Side-chain swaps in a nanobody against bacterial 3-beta hydroxysteroid dehydrogenase

The target is a bacterial 3-beta hydroxysteroid dehydrogenase, represented by this sequence: MKIALVGASGQAGSRILNELSQRNHIITAIARDTAKIASLPGVTAAQGDIADPEGLAAVLKGHDVIISSVHFTDFDKDKLIAAVKASGVKRYYVVGGAGSLEVAPGVPLNATPEFPAAVKPESEGGARYLEALKAEEDLNWTYLSPSALFVAGERTGRFRLGTDQLLVGPNGSSISFEDYAIALVDEIEAPRHERRRFTVGY

The starting nanobody, numbered sequentially and not by an antibody scheme: EVQLVESGGGLVQPGRSLTLSCAASGFSVATNATGWYRQAPGKQRELVAAIFFIFTYYADSVKGRFTISRDNAKNSIYLQMNSLRPEDTALYYCAALLFDTNRQYWGQGTQVTVSS

Modelled complex:
Amino acid sequence: MKIALVGASGQAGSRILNELSQRNHIITAIARDTAKIASLPGVTAAQGDIADPEGLAAVLKGHDVIISSVHFTDFDKDKLIAAVKASGVKRYYVVGGAGSLEVAPGVPLNATPEFPAAVKPESEGGARYLEALKAEEDLNWTYLSPSALFVAGERTGRFRLGTDQLLVGPNGSSISFEDYAIALVDEIEAPRHERRRFTVGY
Amino acid sequence: EVQLVESGGGLVQPGRSLTLSCAASGFSVATNATGWYRQAPGKQRELVAAIFFIFTYYADSVKGRFTISRDNAKNSIYLQMNSLRPEDTALYYCAALLFDTNRQYWGQGTQVTVSS
Repeated sequence: MKIALVGASGQAGSRILNELSQRNHIITAIARDTAKIASLPGVTAAQGDIADPEGLAAVLKGHDVIISSVHFTDFDKDKLIAAVKASGVKRYYVVGGAGSLEVAPGVPLNATPEFPAAVKPESEGGARYLEALKAEEDLNWTYLSPSALFVAGERTGRFRLGTDQLLVGPNGSSISFEDYAIALVDEIEAPRHERRRFTVGY
Repeated sequence: EVQLVESGGGLVQPGRSLTLSCAASGFSVATNATGWYRQAPGKQRELVAAIFFIFTYYADSVKGRFTISRDNAKNSIYLQMNSLRPEDTALYYCAALLFDTNRQYWGQGTQVTVSS
């Protein structure tokens, strides 16, 4: 597939880029600073900035799939969604946040009393982005929430999928960037969660 | 600026215990993901244990033997390593993933050697 990846130099984005390249996809890797984008087979670097949605839409046009992997406090959600819509590409995948996953019925993780205040702006930004996507009628979007611990780890291929509840296993709630990338690219290649959020964890 | 300083490594016999410590500065361990990675000679660095908020992670090879903990007042994390085996021999790194910058930071490492 021909895939545009916004945020290709970030923690999750770089692992997604590696996974796409290993599976022989054609990738336009987009960042504001292209020098940080890995040199991999099938990867072309392109400069793009969410602050310029018309310019970004031009870079996105003509792809089969768009992926965004960006910090929610680093951009205006309306500008990124507008760029995706203006590109004409319908299939849109978002590296999401875990904060809106429920730990009990009706209780999101980020609404729990002890949730760290320093984490709330990014977590709430991710939750608002999910709500904005749910209001979209013309995009075939998918939002993949990580687990609560989202760190560099091993690429194992062994994980569980869920929907709206925080996955908690024997070792707590975690997923590596590497295994997250597998789950996301698997979904892109065989869509199972169209116009909804799903989650991945151990 | 951001610093992670490990201590507590050494030479120990199989079946014994060690506690590794990591003093953090320039960020809060209470609000960022932190953890321990290790690298044995000729192998890739692997995640051993991590902690964020109320959540922990342990690699299968150390589950039930190792415990990660956090002391917010000292801005430090610890790794209690029990029932050590020769295959636990490695350079152990304290690590942090800072939420606001999405940057990964590493300490210099502390050597743990398990042998007779």

Every structure and effect described here is computed, not measured.

The first candidate carries T31M in the nanobody's CDR1 loop, where Thr31 rests against target Pro116 and Ala118. Is the predicted effect on affinity enhancing, neutral or detrimental?

Result: Strongly detrimental, so the starting design remains the incumbent. No reliable bound arrangement emerges, perhaps because methionine is too long for this spot.

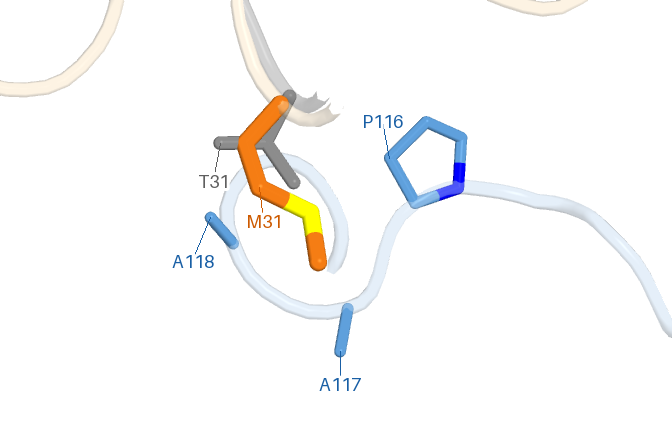
T31M beside target Pro116, Ala117 and Ala118, with the old side chain gray, the new one orange and target residues blue. Only one of the repeated predictions is pictured each time, with dashes for its possible hydrogen bonds; the text follows the consensus of the predictions, so the two can differ.

Consider F55I with F99P. In CDR2, Phe55 contacts target Leu109, Ala148, Leu149, Leu166 and Ser173; in CDR3, Phe99 meets target Val119 and Glu122. Does the pair raise, lower or preserve predicted binding?

Result: Lowers it sharply, leaving the nanobody's placement uncertain. Lost aromatic packing or a proline-distorted loop could be responsible.

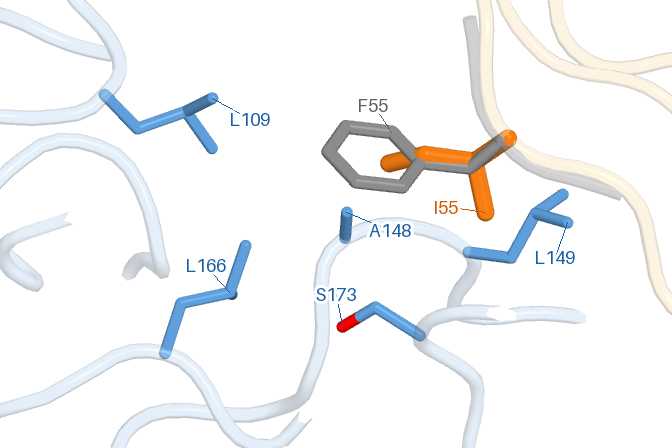
F55I overlaid on the incumbent's pose, among target Leu109, Ala148, Leu149, Leu166 and Ser173.

Do T31D, F52A and I54T leave modelled binding unchanged? Binder Thr31 touches target Pro116 and Ala118, binder Phe52 lies against target Val119 and Leu149, and binder Ile54 has no consistent partner.

Result: No, it falls steeply. Asp31 keeps only Ala118, Ala52 grazes Leu149, and Thr54 grazes target Glu114, which binder Phe53 no longer contacts. Removing the ring plausibly leaves a gap, though the swaps cannot be judged separately.

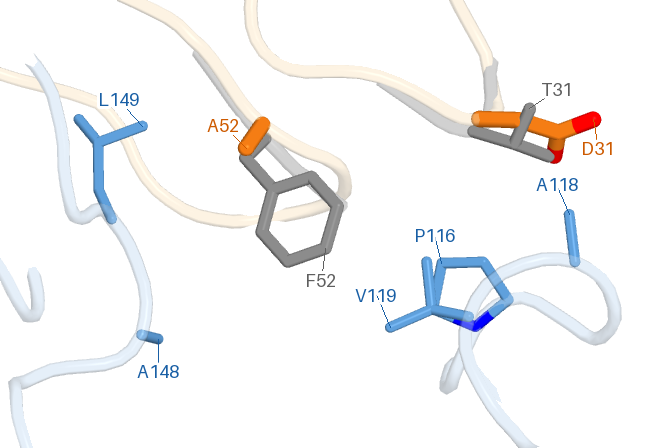
T31D and F52A with target Pro116, Ala118, Val119, Ala148 and Leu149.

L97N replaces a CDR3 leucine that sits against target Gln11 and Phe177. Is it true that predicted binding would be unaffected?

Result: Yes, essentially, and the incumbent stays. Asn97 keeps the Phe177 contact and hydrogen-bonds to Gln11, while binder Asn102 loses its backbone bond to that glutamine. The gain and loss may cancel.

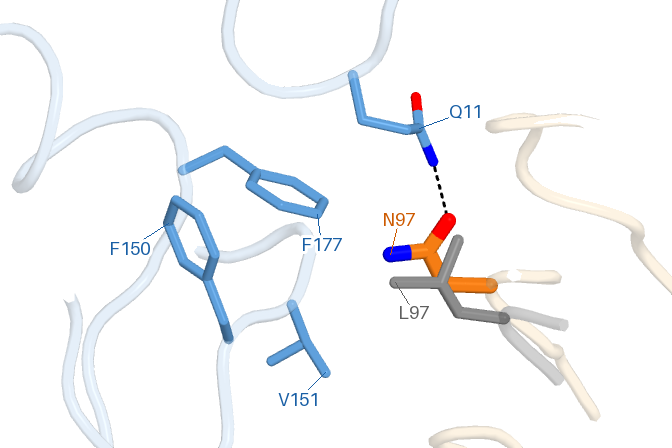
L97N near target Gln11, Phe150, Val151 and Phe177.

Next come A33I, T56S and L97F. Binder Ala33 brushes target Leu149 and Val151, binder Thr56 skims target Leu149 and Asn171 through Ser173, and binder Leu97 meets target Gln11 and Phe177. Is expected binding up, down or flat?

Result: Far down, with no dependable complex. The larger side chains at 33 and 97 may crowd the interface.

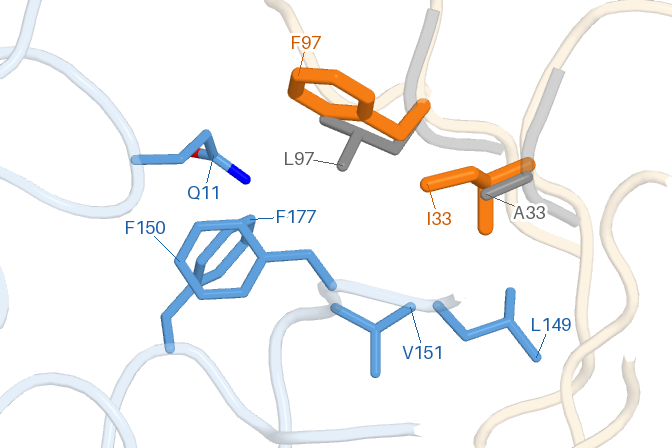
L97F and A33I with target Gln11, Leu149, Val151 and Phe177.

A50Y and Y58R alter CDR2, where Ala50 presses on target Leu149 and Tyr58 lightly touches target Asn171. Is their computed effect enhancing, neutral or detrimental?

Result: Severely detrimental. The nanobody cannot be placed reliably, possibly because tyrosine overfills alanine's space, though the arginine may contribute.

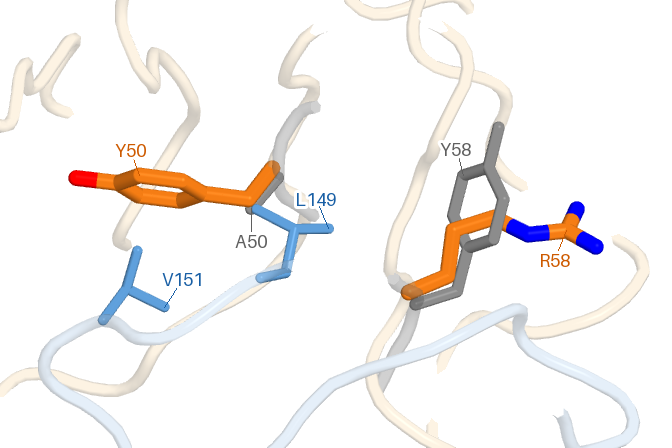
A50Y and Y58R overlaid on the incumbent's pose, near target Leu149 and Val151.

Consider F52Y, which adds a hydroxyl to the binder ring touching target Val119 and Leu149. Does it raise, lower or preserve predicted binding?

Result: Lowers it. Tyr52 keeps Leu149 but trades Val119 for target Ala148, and binder Lys63 loses its hydrogen bond to target Asn171. The polar hydroxyl probably suits this greasy patch poorly.

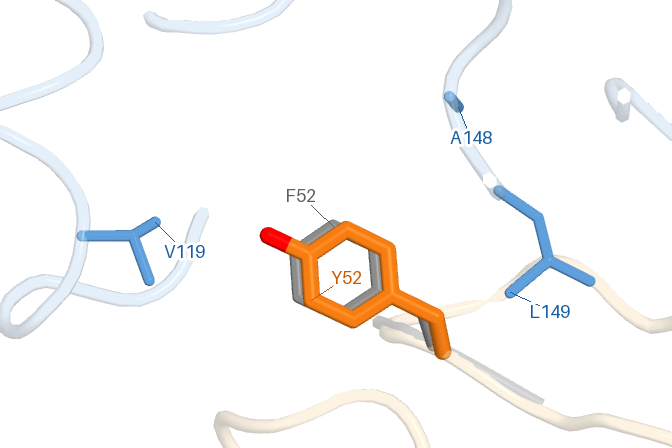
F52Y beside target Val119, Ala148 and Leu149.

L97I puts an isomer in place of the binder leucine contacting target Gln11 and Phe177. Does it leave modelled binding unchanged?

Result: No, it drops greatly. Ile97 keeps Phe177 but exchanges Gln11 for target Val151, and binder Lys63 loses its bond to target Asn171. Isoleucine branches closer to the backbone than leucine or the tolerated asparagine, suggesting that shape matters more here than hydrophobicity.

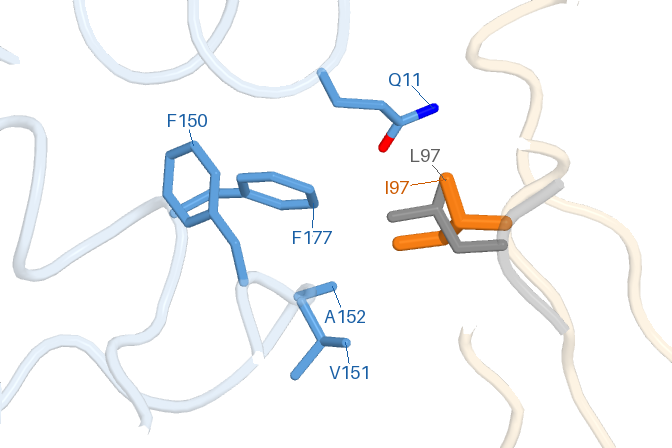
L97I near target Gln11, Val151, Ala152 and Phe177.

F55L, F99I and N102R arrive together. Binder Phe55 covers the patch around target Leu149, and binder Phe99 meets target Val119 and Glu122. Binder Asn102 touches target Gln11 and His71, its backbone bonding to the former. Would predicted binding be unaffected?

Result: No, it would plunge. Without a trustworthy complex, the lost rings and the long, positive arginine all remain possible causes.

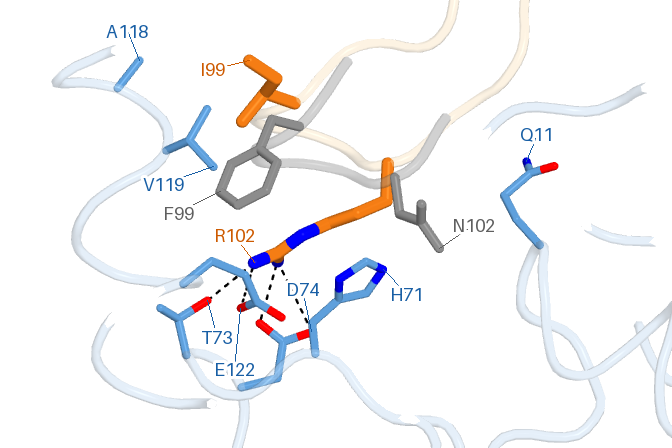
N102R and F99I with target Gln11, His71, Val119 and Glu122.

F53G removes the CDR2 ring lying along target Glu114, Phe115 and Pro116. Is expected binding up, down or flat?

Result: Far down, and the docking becomes uncertain. The ring is probably an anchor, although glycine could also loosen the loop.

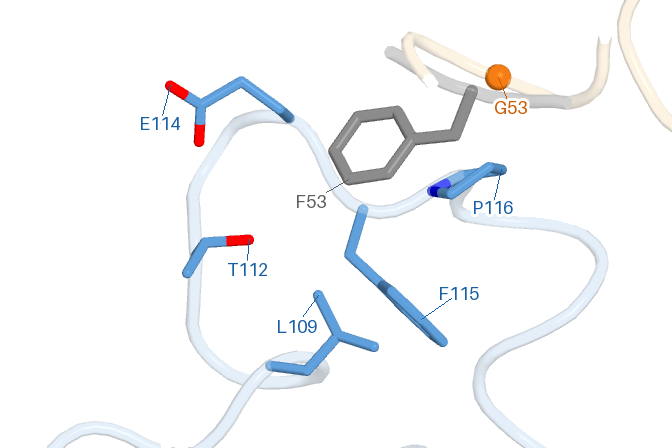
F53G beside target Glu114, Phe115 and Pro116.

This candidate combines I51L, Y58N and N102D. Binder Ile51 and Tyr58 graze target Leu149 and Asn171 respectively, while binder Asn102 engages target Gln11 and His71. Is the predicted effect enhancing, neutral or detrimental?

Result: Enhancing, and all three swaps enter the incumbent. Asp102 keeps asparagine's contacts and adds a hydrogen bond to Gln11's backbone, while Leu51 and Asn58 remain peripheral. Binder Tyr57 loses target Tyr202, and binder Phe99 loses target Glu122. A carboxylate is a good acceptor for a backbone NH, which may help, but no swap is isolated.

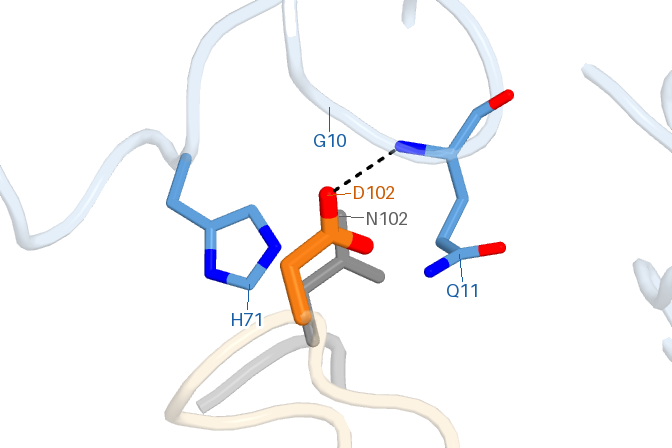
N102D with target Gly10, Gln11 and His71.

Consider Y57F with N58L. The incumbent's Tyr57 leans on target Ser174, and its Asn58 brushes target Asn171. Does the pair raise, lower or preserve modelled binding?

Result: Raises it, and both swaps carry forward. Phe57 touches Ser174 and target Tyr202, Leu58 still only brushes Asn171, and binder Phe99 regains target Glu122. Binder Phe52 loses target Leu149, and binder Lys63 loses its Asn171 bond, so that bond seems dispensable. Less polar side chains may settle better here, but the mixed contacts give no clear explanation.

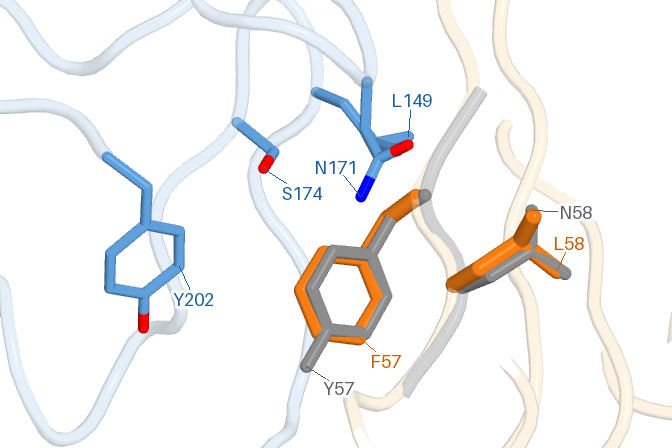
Y57F and N58L near target Leu149, Asn171, Ser174 and Tyr202.

Do A33L and D102L leave predicted binding unchanged? Binder Ala33 skims target Leu149 and Val151, while binder Asp102 bonds to target Gln11 and touches target His71.

Result: No, it falls heavily, with no reliable placement. Leucine's side chain cannot hydrogen-bond at 102 and may be too bulky at 33; either could matter.

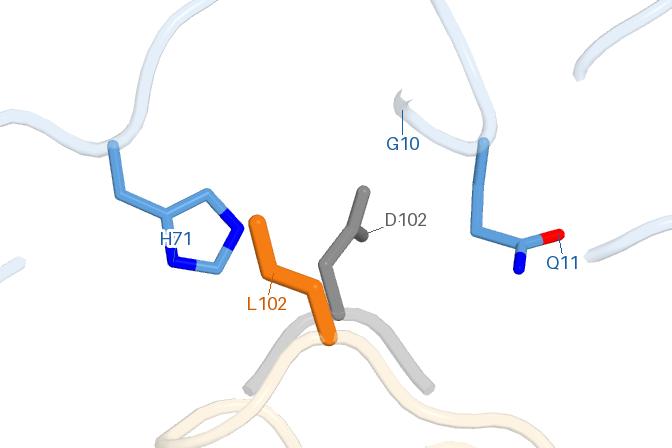
D102L overlaid on the incumbent's pose, beside target Gly10, Gln11 and His71.

F52I, F53D and T56N all fall in CDR2. There Phe52 meets target Val119, Phe53 lines target Glu114 through Pro116, and Thr56 now hydrogen-bonds to target Asn171's backbone. Is it true that computed binding would be unaffected?

Result: No, it would drop sharply, and no convincing complex appears. Losing both rings and placing a negative charge near Glu114 are plausible causes.

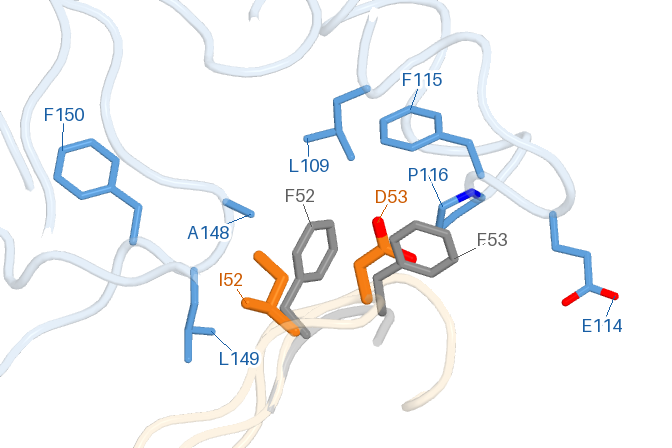
F53D and F52I overlaid on the incumbent's pose, near target Glu114, Phe115, Pro116 and Leu149.

A33T modestly enlarges the CDR1 alanine that just reaches target Leu149 and Val151. Is predicted binding up, down or flat?

Result: Up, making this candidate the incumbent. Thr33 touches the same residues only lightly, while binder Phe57 gains contact with target Asn171. Threonine, smaller than the isoleucine and leucine tried earlier, may subtly adjust the fit, though its own contacts do not explain the gain.

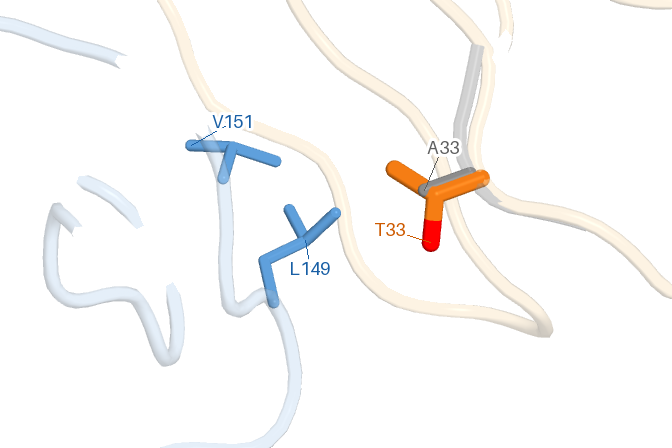
A33T beside target Leu149 and Val151.

The best design overall, predicted to bind far better than the start, carries A33T, I51L, Y57F, Y58L and N102D: EVQLVESGGGLVQPGRSLTLSCAASGFSVATNTTGWYRQAPGKQRELVAALFFIFTFLADSVKGRFTISRDNAKNSIYLQMNSLRPEDTALYYCAALLFDTDRQYWGQGTQVTVSS

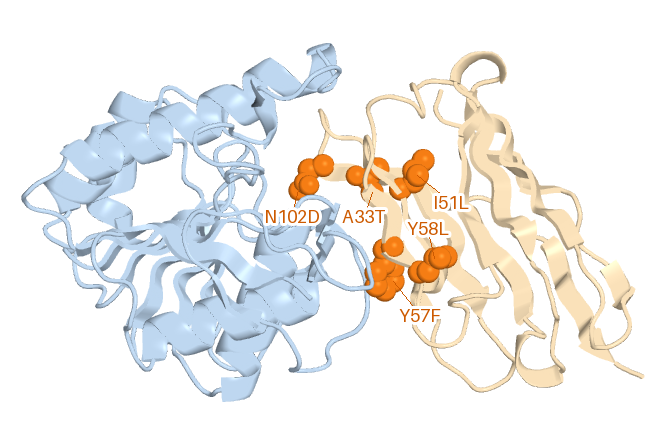
The final complex, with the target pale blue, the binder pale orange and side chains differing from the start as orange spheres.

What does this target want from a binder? The predictions favor an aromatic CDR2, with Phe52 on target Val119 and Leu149, Phe53 along target Glu114 through Pro116, Phe55 among target Leu109, Leu149 and Leu166, and Phe57 against target Asn171 and Ser174. Single swaps support Phe52 and Phe53; the others were changed only in combinations.

In CDR3, they favor leucine or asparagine at 97 against target Phe177, Phe99 on target Val119, and a hydrogen-bonding aspartate at 102 beside target Gln11. Elsewhere on the binder, they favor compact residues: threonine at 31 and 33, and alanine at 50.

They argue against binder Met31, Tyr52, Gly53 and Ile97 individually. With less certainty about which swap is responsible, they also disfavor combinations that strip the interface's aromatic rings, put bulky residues at 33 or 50, or place leucine or arginine at 102.